The target is the septum site-determining protein MinC from Pseudomonadota.

Target sequence: AASGGLMLKAPLRSGKAIVHPDGDVIVLGSVASGSEIIAAGSIHVYGTLRGRASAGALGNRGARIFCRKNEAELLAVDGWYVTAEEMEGVSRGKPVQAFLDGDALRVSTLS

Starting nanobody, numbered sequentially rather than by an antibody scheme: QVQLVESGGGLVQPGRSLRLSCAASGYISDFYLAAWYRQAPGKQRELVASIITGGFTFYADSVKGRFTISRDNGKNTVYLQMNSLKPEDTAVYYCNVRRYDYWGQGTQVTVSS

Co-folded model of the target and the binder:
């Protein structure tokens, strides 16, 4: 839903955490290592995602995480997660989306 | 395997409180998110509250301000404090943990005058 979205018009700096309990989070910029975004809805990072992102934190299994360049430490949807080690290879450094496919978090490249 | 056991349910009058407990037996090193769900007869199971690593909590609108989820890592237990109970809160309450999607057997909460 459009209501309840939170737009950050600047990069999220290291050590910062954003917790948005009511909807989506949009970051117009990069997310630094050691930072964290937690949202009830989807997360959109228009930049490099280096920290941790957790979408769908109140049971929205349809939530997704999008970023222009995936350098994330952790991506999660509804508590299902993958780590940087598990994403090594095809998905790192690329534009991606992360979403639940059944009971597994899938990270796929965006074209 | 982790076994989850819910307790603390019962029959109470509207306006009263109950505290549910979810005790984990076994090893849960990958515990990222814990949640309480409920299911009333004839309805779909719905998420009530969740708590993730770091202590951040989320609540369904229908319980916000009345219910509080918490965890005690020393006792390997997740709690749901339910205040100002209403007949609409009548349901079987289930505990769930992720990443591995472990579920308890449920505990009945009945709110009736």
């Amino acid at each position: 839903a459009a209501s309840g979205g939170l737009m950050l018009k600047a990069p999220l700096r290291s050590g910062k955490a954003i917790v948005h309990p009511d909807g989506d989070v949009i970051v117009l910029g990069s997310v630094a290592s050691g930072s964290e975004i937690i949202a009830a809805g989807s997360i959109h990072v228009y930049g490099t995602l280096r920290g941790r992102a957790s979408a769908g934190a109140l049971g929205n299994r349809g939530a997704r995480i999008f970023c222009r360049k995936n350098e994330a430490e952790l991506l999660a949807v509804d508590g299902w997660y993958v780590t940087a080690e598990e994403m090594e290879g095809v998905s790192r450094g690329k534009p991606v989306q992360a979403f639940l496919d059944g009971d597994a978090l899938r990270v796929s490249t965006l074209s | 395997q982790v076994q989850l056991v819910e307790s603390g349910g019962g029959l109470v009058q509207p306006g009263r409180s109950l505290r549910l407990s979810c005790a984990a037996s076994g090893y849960i090193s990958d515990f990222y998110l814990a949640a309480w769900y409920r299911q009333a007869p004839g309805k779909q199971r719905e998420l009530v509250a969740s708590i993730i690593t770091g202590g951040f909590t989320f609540y369904a609108d229908s319980v916000k301000g009345r219910f509080t989820i918490s965890r005690d890592n020393g006792k390997n237990t997740v709690y749901l404090q339910m205040n100002s109970l209403k007949p609409e809160d009548t349901a079987v309450y289930y505990c769930n943990v992720r990443r591995y999607d472990y579920w308890g057997q449920g505990t009945q909460v009945t709110v009736s005058s």

All structures and outcomes below are computed, and none has been measured in an experiment.

## Round 1

According to the prediction, D30S/F58Y/R98T makes the binder far worse at holding the target. In the starting design, binder F58 lies against target V19, P21, I38, A57 and L58, a nonpolar patch where an added hydroxyl may be unwelcome. Binder R98 forms a salt bridge with target D78, which threonine cannot do, while D30 only grazes target Y81. The variant has no reliable pose, so these explanations are tentative.

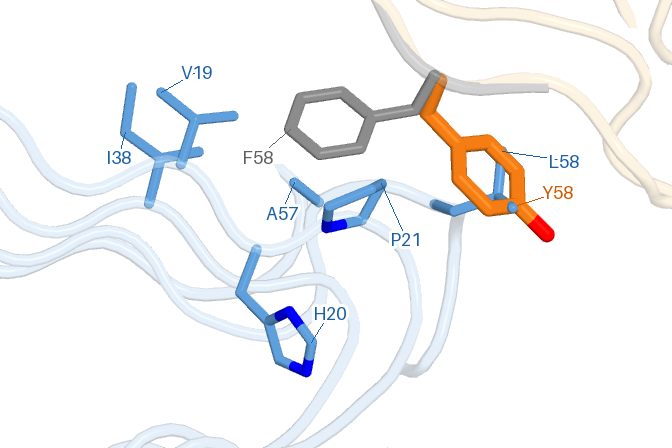
F58Y overlaid on the starting pose near target V19, P21, I38, A57 and L58, with the old side chain gray, the new one orange and target residues blue. Only one of the repeated predictions is pictured each time, with dashes for its possible hydrogen bonds; the text follows the consensus of the predictions, so the two can differ.

## Round 2

L33A/F56R/R99K is likely a large setback, and the model cannot place the variant confidently. Alanine shortens binder L33, which rests on target G79, and F56R brings a charge to nonpolar target V19 and I38. Lysine keeps the charge that binder R99 pairs with target E86 but changes its geometry. Any of these could contribute.

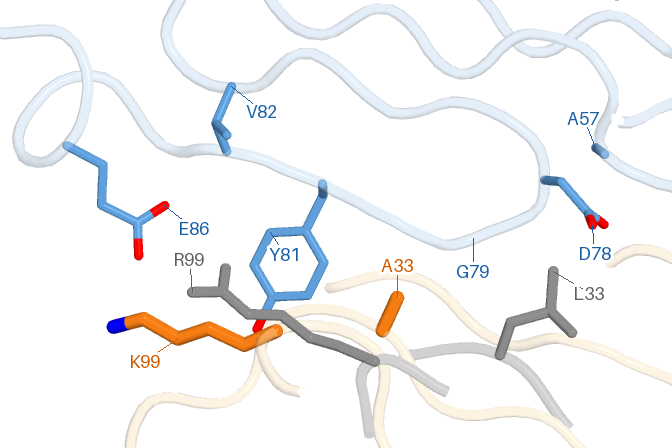
R99K and L33A with target D78, G79, Y81 and E86.

## Round 3

The variant D30F/Y59W/R99M gives a large predicted loss of affinity, again without a dependable pose. Binder D30 and Y59 only brush the target, whereas R99 packs against target Y81, hydrogen-bonds to its backbone and pairs with target E86. Methionine cannot form that salt bridge, making it a plausible cause.

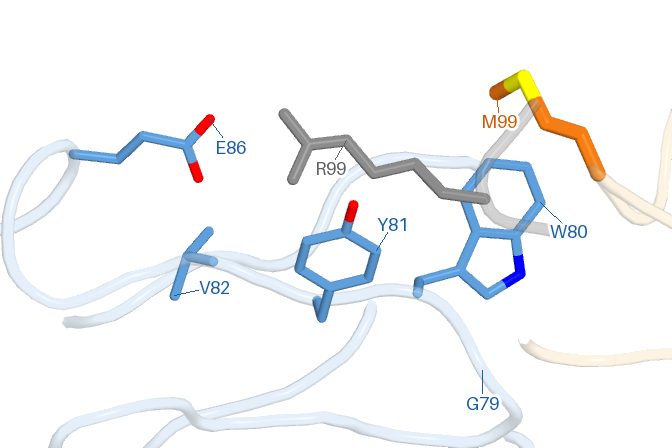
R99M overlaid on the starting pose near target W80, Y81 and E86.

## Round 4

With D30I/S50Y/F56D, the binder is expected to bind far worse. Binder S50 hydrogen-bonds to the backbone of target A57, where a tyrosine may not fit. F56D puts a carboxylate beside target V19 and I38, and burying an unpaired charge is generally costly. No trustworthy pose emerges to test either idea.

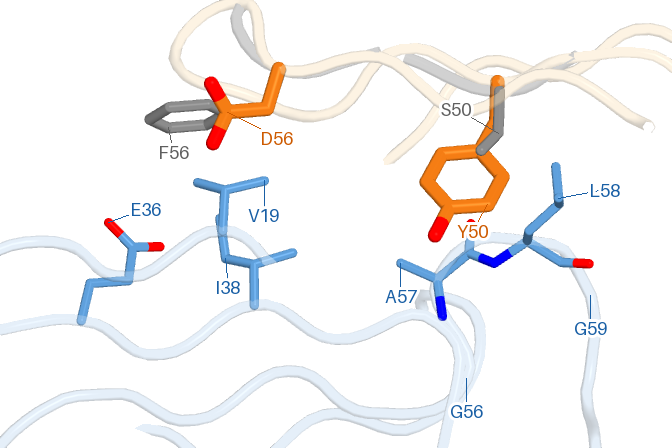
S50Y and F56D overlaid on the starting pose near target V19, E36, I38 and A57.

## Round 5

The prediction has D30I/I52M holding the target far less well, with no settled pose. Binder D30 and I52 make only glancing contact with target Y81 and I38, respectively, so the contacts do not explain a loss this large.

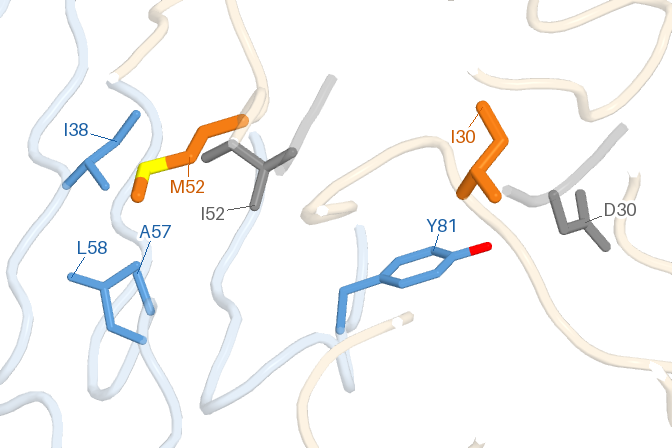
I52M and D30I with target I38, A57, L58 and Y81.

## Round 6

F58L/R99Y/D101N is likely a major setback, and its placement is uncertain. Binder position 58 stays hydrophobic, and D101N removes a negative charge near target D103, both reasonable changes chemically. R99Y gives up the salt bridge to target E86 and may be the costly one. The starting design remains the running best.

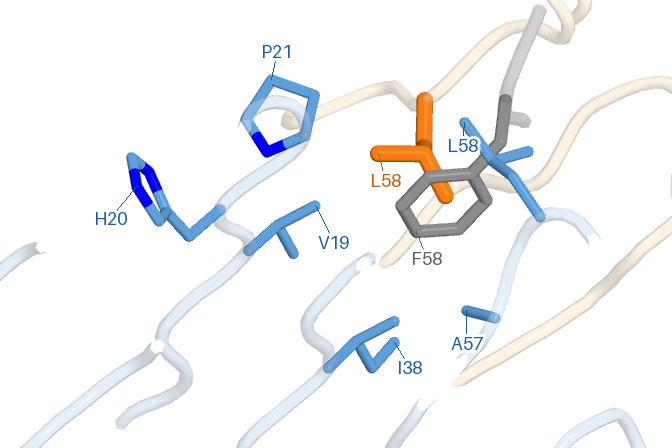
F58L with target V19, P21, I38, A57 and L58.

## Round 7

I52F/G54S yields a predicted gain in affinity. Binder F52 packs against target I38 and S54, where isoleucine only skimmed I38. Binder S54 hydrogen-bonds to target E36, an option glycine lacks without a side chain.

The neighbors adjust too. Binder Y32 gains a hydrogen bond to target E36 and leaves target G79, while binder F56 reaches target A17. Binder S50 and R98 lose their hydrogen bonds to the backbone of target A57 and D78. Fuller packing and two partners for E36 apparently outweigh these losses, and the pair enters the running best.

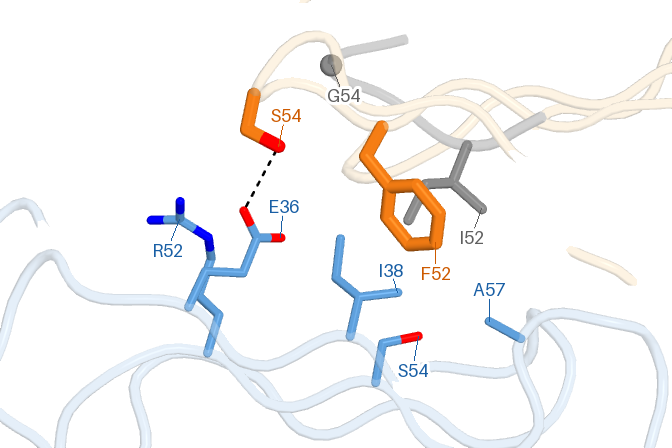
I52F and G54S with target E36, I38, R52 and S54.

## Round 8

As for F31I/T57A/F58L, the binder is predicted to bind better, and all three substitutions are kept. Binder I31 and A57 make no lasting target contact. Binder L58 retains target I38, A57 and L58 but lets go of V19 and P21, so the contacts offer no clear reason for the gain. Leucine is tolerated here, which suggests that F58L was not the main problem in round 6.

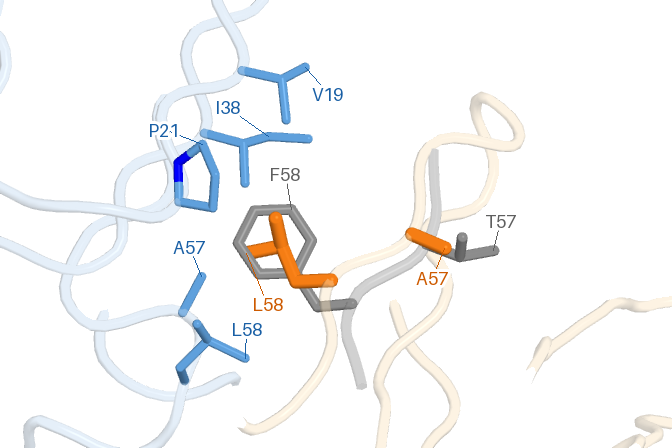
F58L and T57A with target V19, P21, I38, A57 and L58.

## Round 9

According to the prediction, Y32H/S50G/F56Y weakens the binder's hold. Binder H32 keeps target L74 and Y81 and hydrogen-bonds to target S54, but loses tyrosine's bond to target E36 and its packing against target R52. The shorter reach may be the problem. Binder Y56 keeps phenylalanine's contacts, and G50 gives up only a faint touch on target A57.

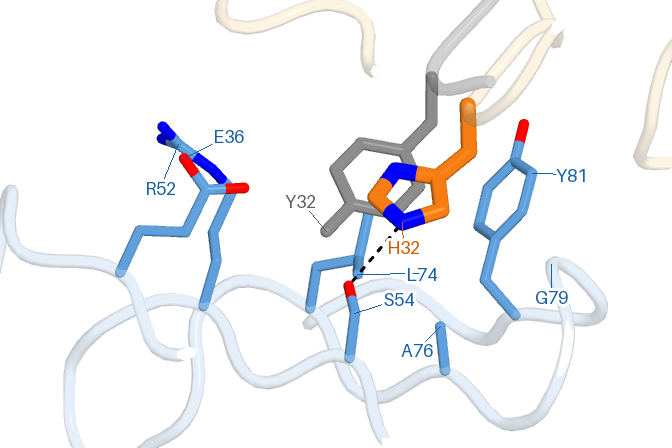
Y32H with target E36, R52, S54, L74 and Y81.

## Round 10

F52I/L58Y is likely a severe setback, leaving no credible pose. It removes the binder's F52 ring from target I38 and brings a hydroxyl to the nonpolar patch around target A57 and L58. Tyrosine at binder position 58 has now appeared in two large losses, though never alone.

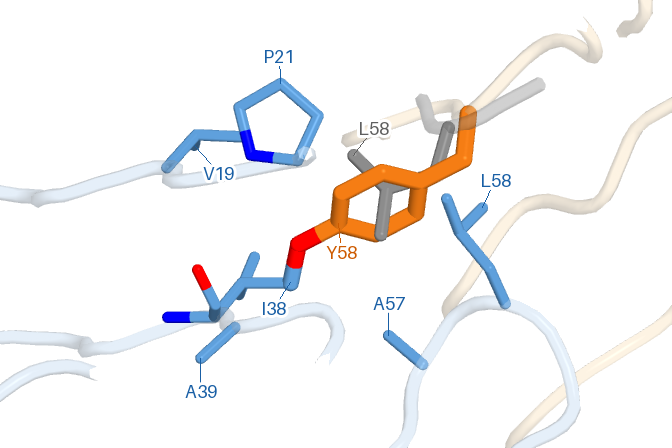
L58Y with target V19, P21, I38, A57 and L58.

## Round 11

The variant F56G/R99T shows a predicted loss of affinity. Glycine strips away binder F56's packing against target A17, V19 and I38, leaving a trace of contact with V19. Binder T99 hardly reaches target Y81 and has no salt bridge to E86. Two contact sites weaken together, so their costs cannot be separated.

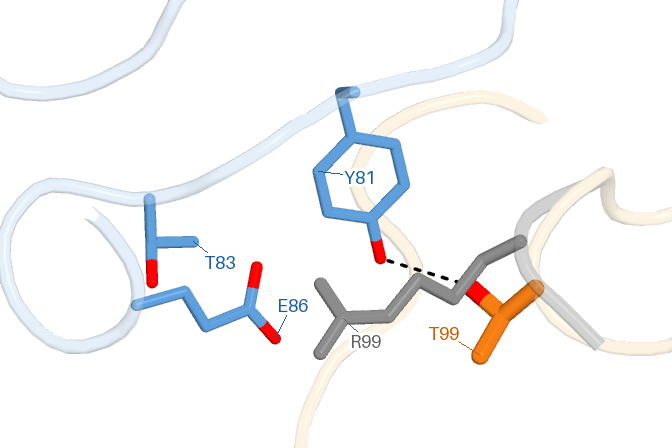
R99T with target Y81, T83 and E86.

## Round 12

With F56Y/Y59W, the binder is expected to bind about as well as before, and the running best stands. Binder Y56 covers the same target A17, V19 and I38, while W59 remains at the fringe of target L58. This points toward Y32H or S50G as the source of the loss in round 9.

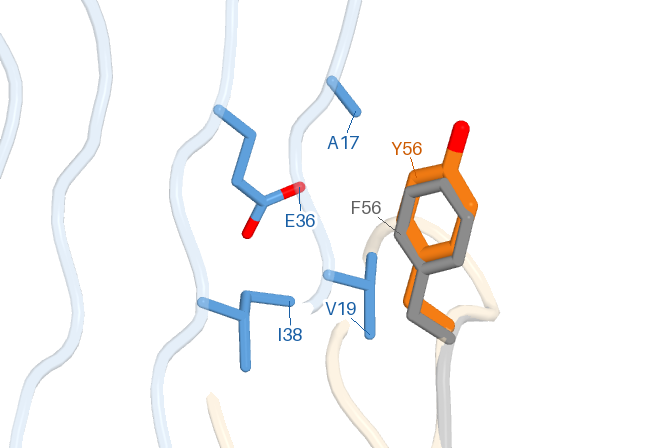
F56Y with target A17, V19, E36 and I38.

## Round 13

In the prediction, A34V makes the binder better at holding the target, and it is carried forward. As a lone substitution it earns the credit, yet neither residue has a steady target contact. Valine might improve packing within the binder and support nearby Y32 and L33, but that is conjecture.

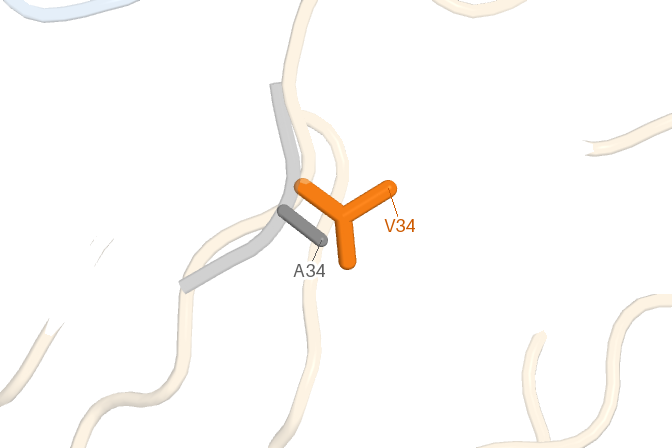
A34V, with no target residue close enough to be drawn.

## Round 14

F56I/L58I/D101N is likely an improvement and becomes part of the running best. Binder I56 keeps target V19 and I38 but drops A17, and binder I58 keeps target A57 and L58 but drops I38. Binder D101 packed against target W80 while sitting near the negative target D103, and neutral N101 only grazes both. Relief of that repulsion could explain a gain despite reduced packing, though the isoleucines may also contribute.

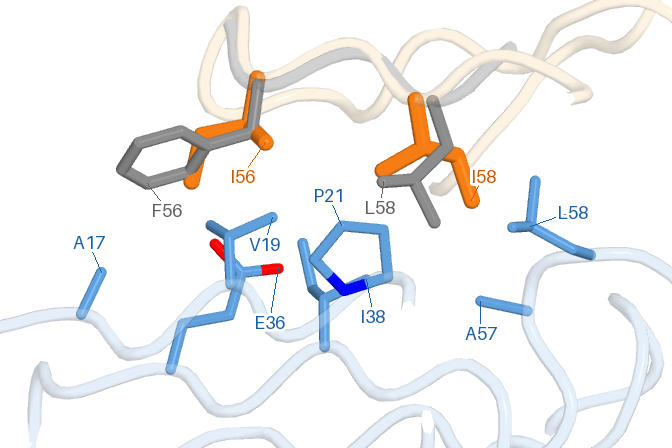
L58I and F56I with target V19, I38, A57 and L58.

## Round 15

Y32D/S54R brings a large predicted loss of affinity. Binder D32 hydrogen-bonds to target Y81 but abandons the ring's packing against target R52, S54, L74, A76 and Y81. Binder R54 only brushes target E36, so opposite charges do not guarantee a salt bridge. Both original hydrogen bonds to E36 disappear, although binder T53 gains one, and binder R98 loses its salt bridge to target D78.

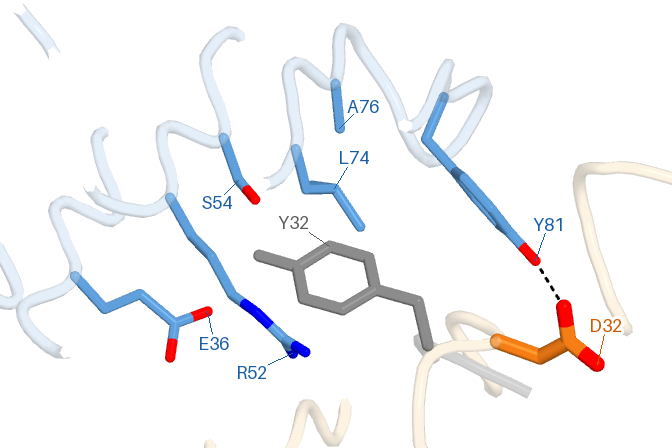
Y32D with target E36, R52, S54, L74, A76 and Y81.

## Round 16

As for D30E/I56S/Y59H, predicted binding is about unchanged, and the substitutions are not kept. Binder S56 trades packing against target V19 and I38 for a hydrogen bond to E36, while binder I58 picks up V19 and F52 reaches target S54. These gains may offset the lost packing. Binder positions 30 and 59 stay peripheral.

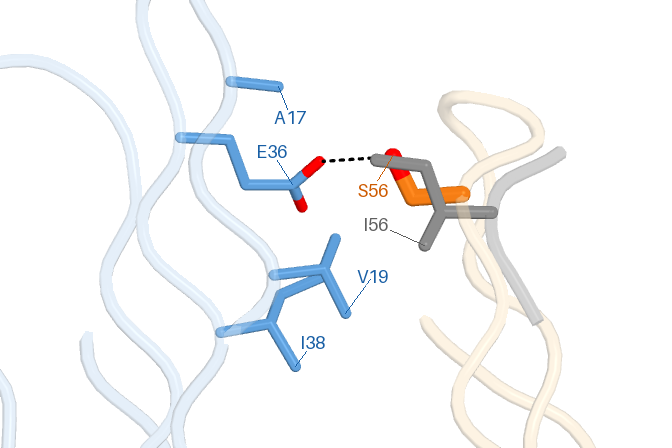
I56S with target A17, V19, E36 and I38.

## Round 17

According to the prediction, Y32W/S54L/N101D leaves the binder far worse at holding the target. Binder W32 still packs against target R52, L74 and Y81 and adds T83, but neither it nor binder L54 hydrogen-bonds to target E36. Binder D101 also restores the like charge near target D103. Extra bulk seems a poor substitute for well-matched polar groups.

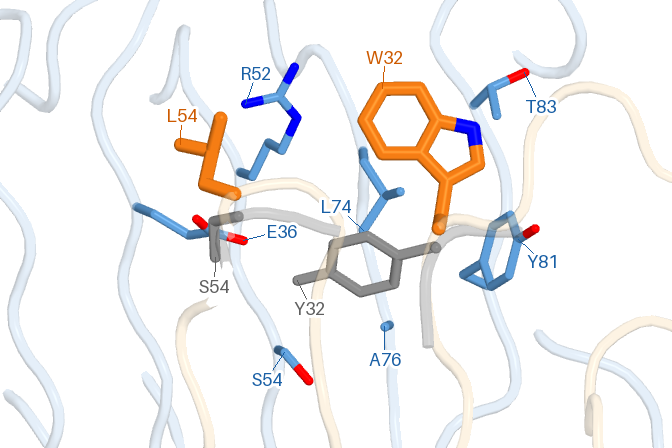
Y32W and S54L with target E36, R52, L74, Y81 and T83.

## What the target wants from a binder

The best design overall comes from round 14 and carries F31I/Y32-flanking A34V together with I52F/G54S/F56I/T57A/F58I/D101N. It has a confidently modelled interface and is predicted to bind far better than the start.

Final sequence: QVQLVESGGGLVQPGRSLRLSCAASGYISDIYLVAWYRQAPGKQRELVASIFTSGIAIYADSVKGRFTISRDNGKNTVYLQMNSLKPEDTAVYYCNVRRYNYWGQGTQVTVSS

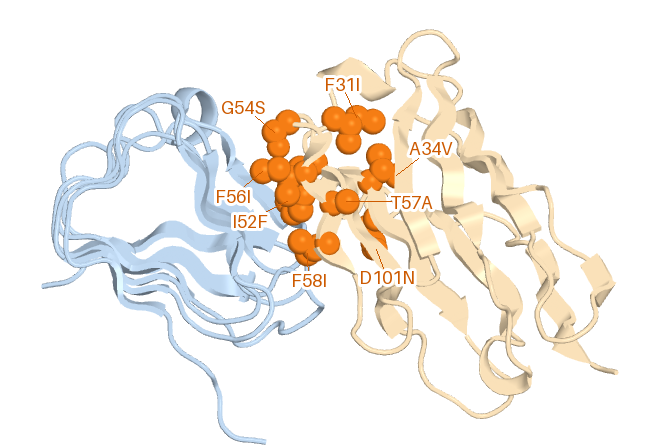
The final complex, with the target pale blue, the binder pale orange and side chains that differ from the start as orange spheres.

The predictions favor tyrosine at binder position 32 and serine at 54, both hydrogen-bonding to target E36, with the tyrosine ring also covering target R52, S54, L74, A76 and Y81. They favor a hydrophobic group of binder F52, I56 and I58, joined by framework L47, over target V19, I38, A57 and L58. Position 56 is fairly permissive, accepting aromatic rings or, with compensating contacts, serine.

Elsewhere, the favored binder has arginines at 98 and 99 to pair with target D78 and E86, L33 against target G79, neutral asparagine at 101 near target D103, and valine at 34, away from the target.

The predictions argue against replacing binder Y32 or either arginine, bulky residues at 54, a charge or glycine at 56, and tyrosine at 58. These warnings all come from combined substitutions, so each is less certain than the overall pattern.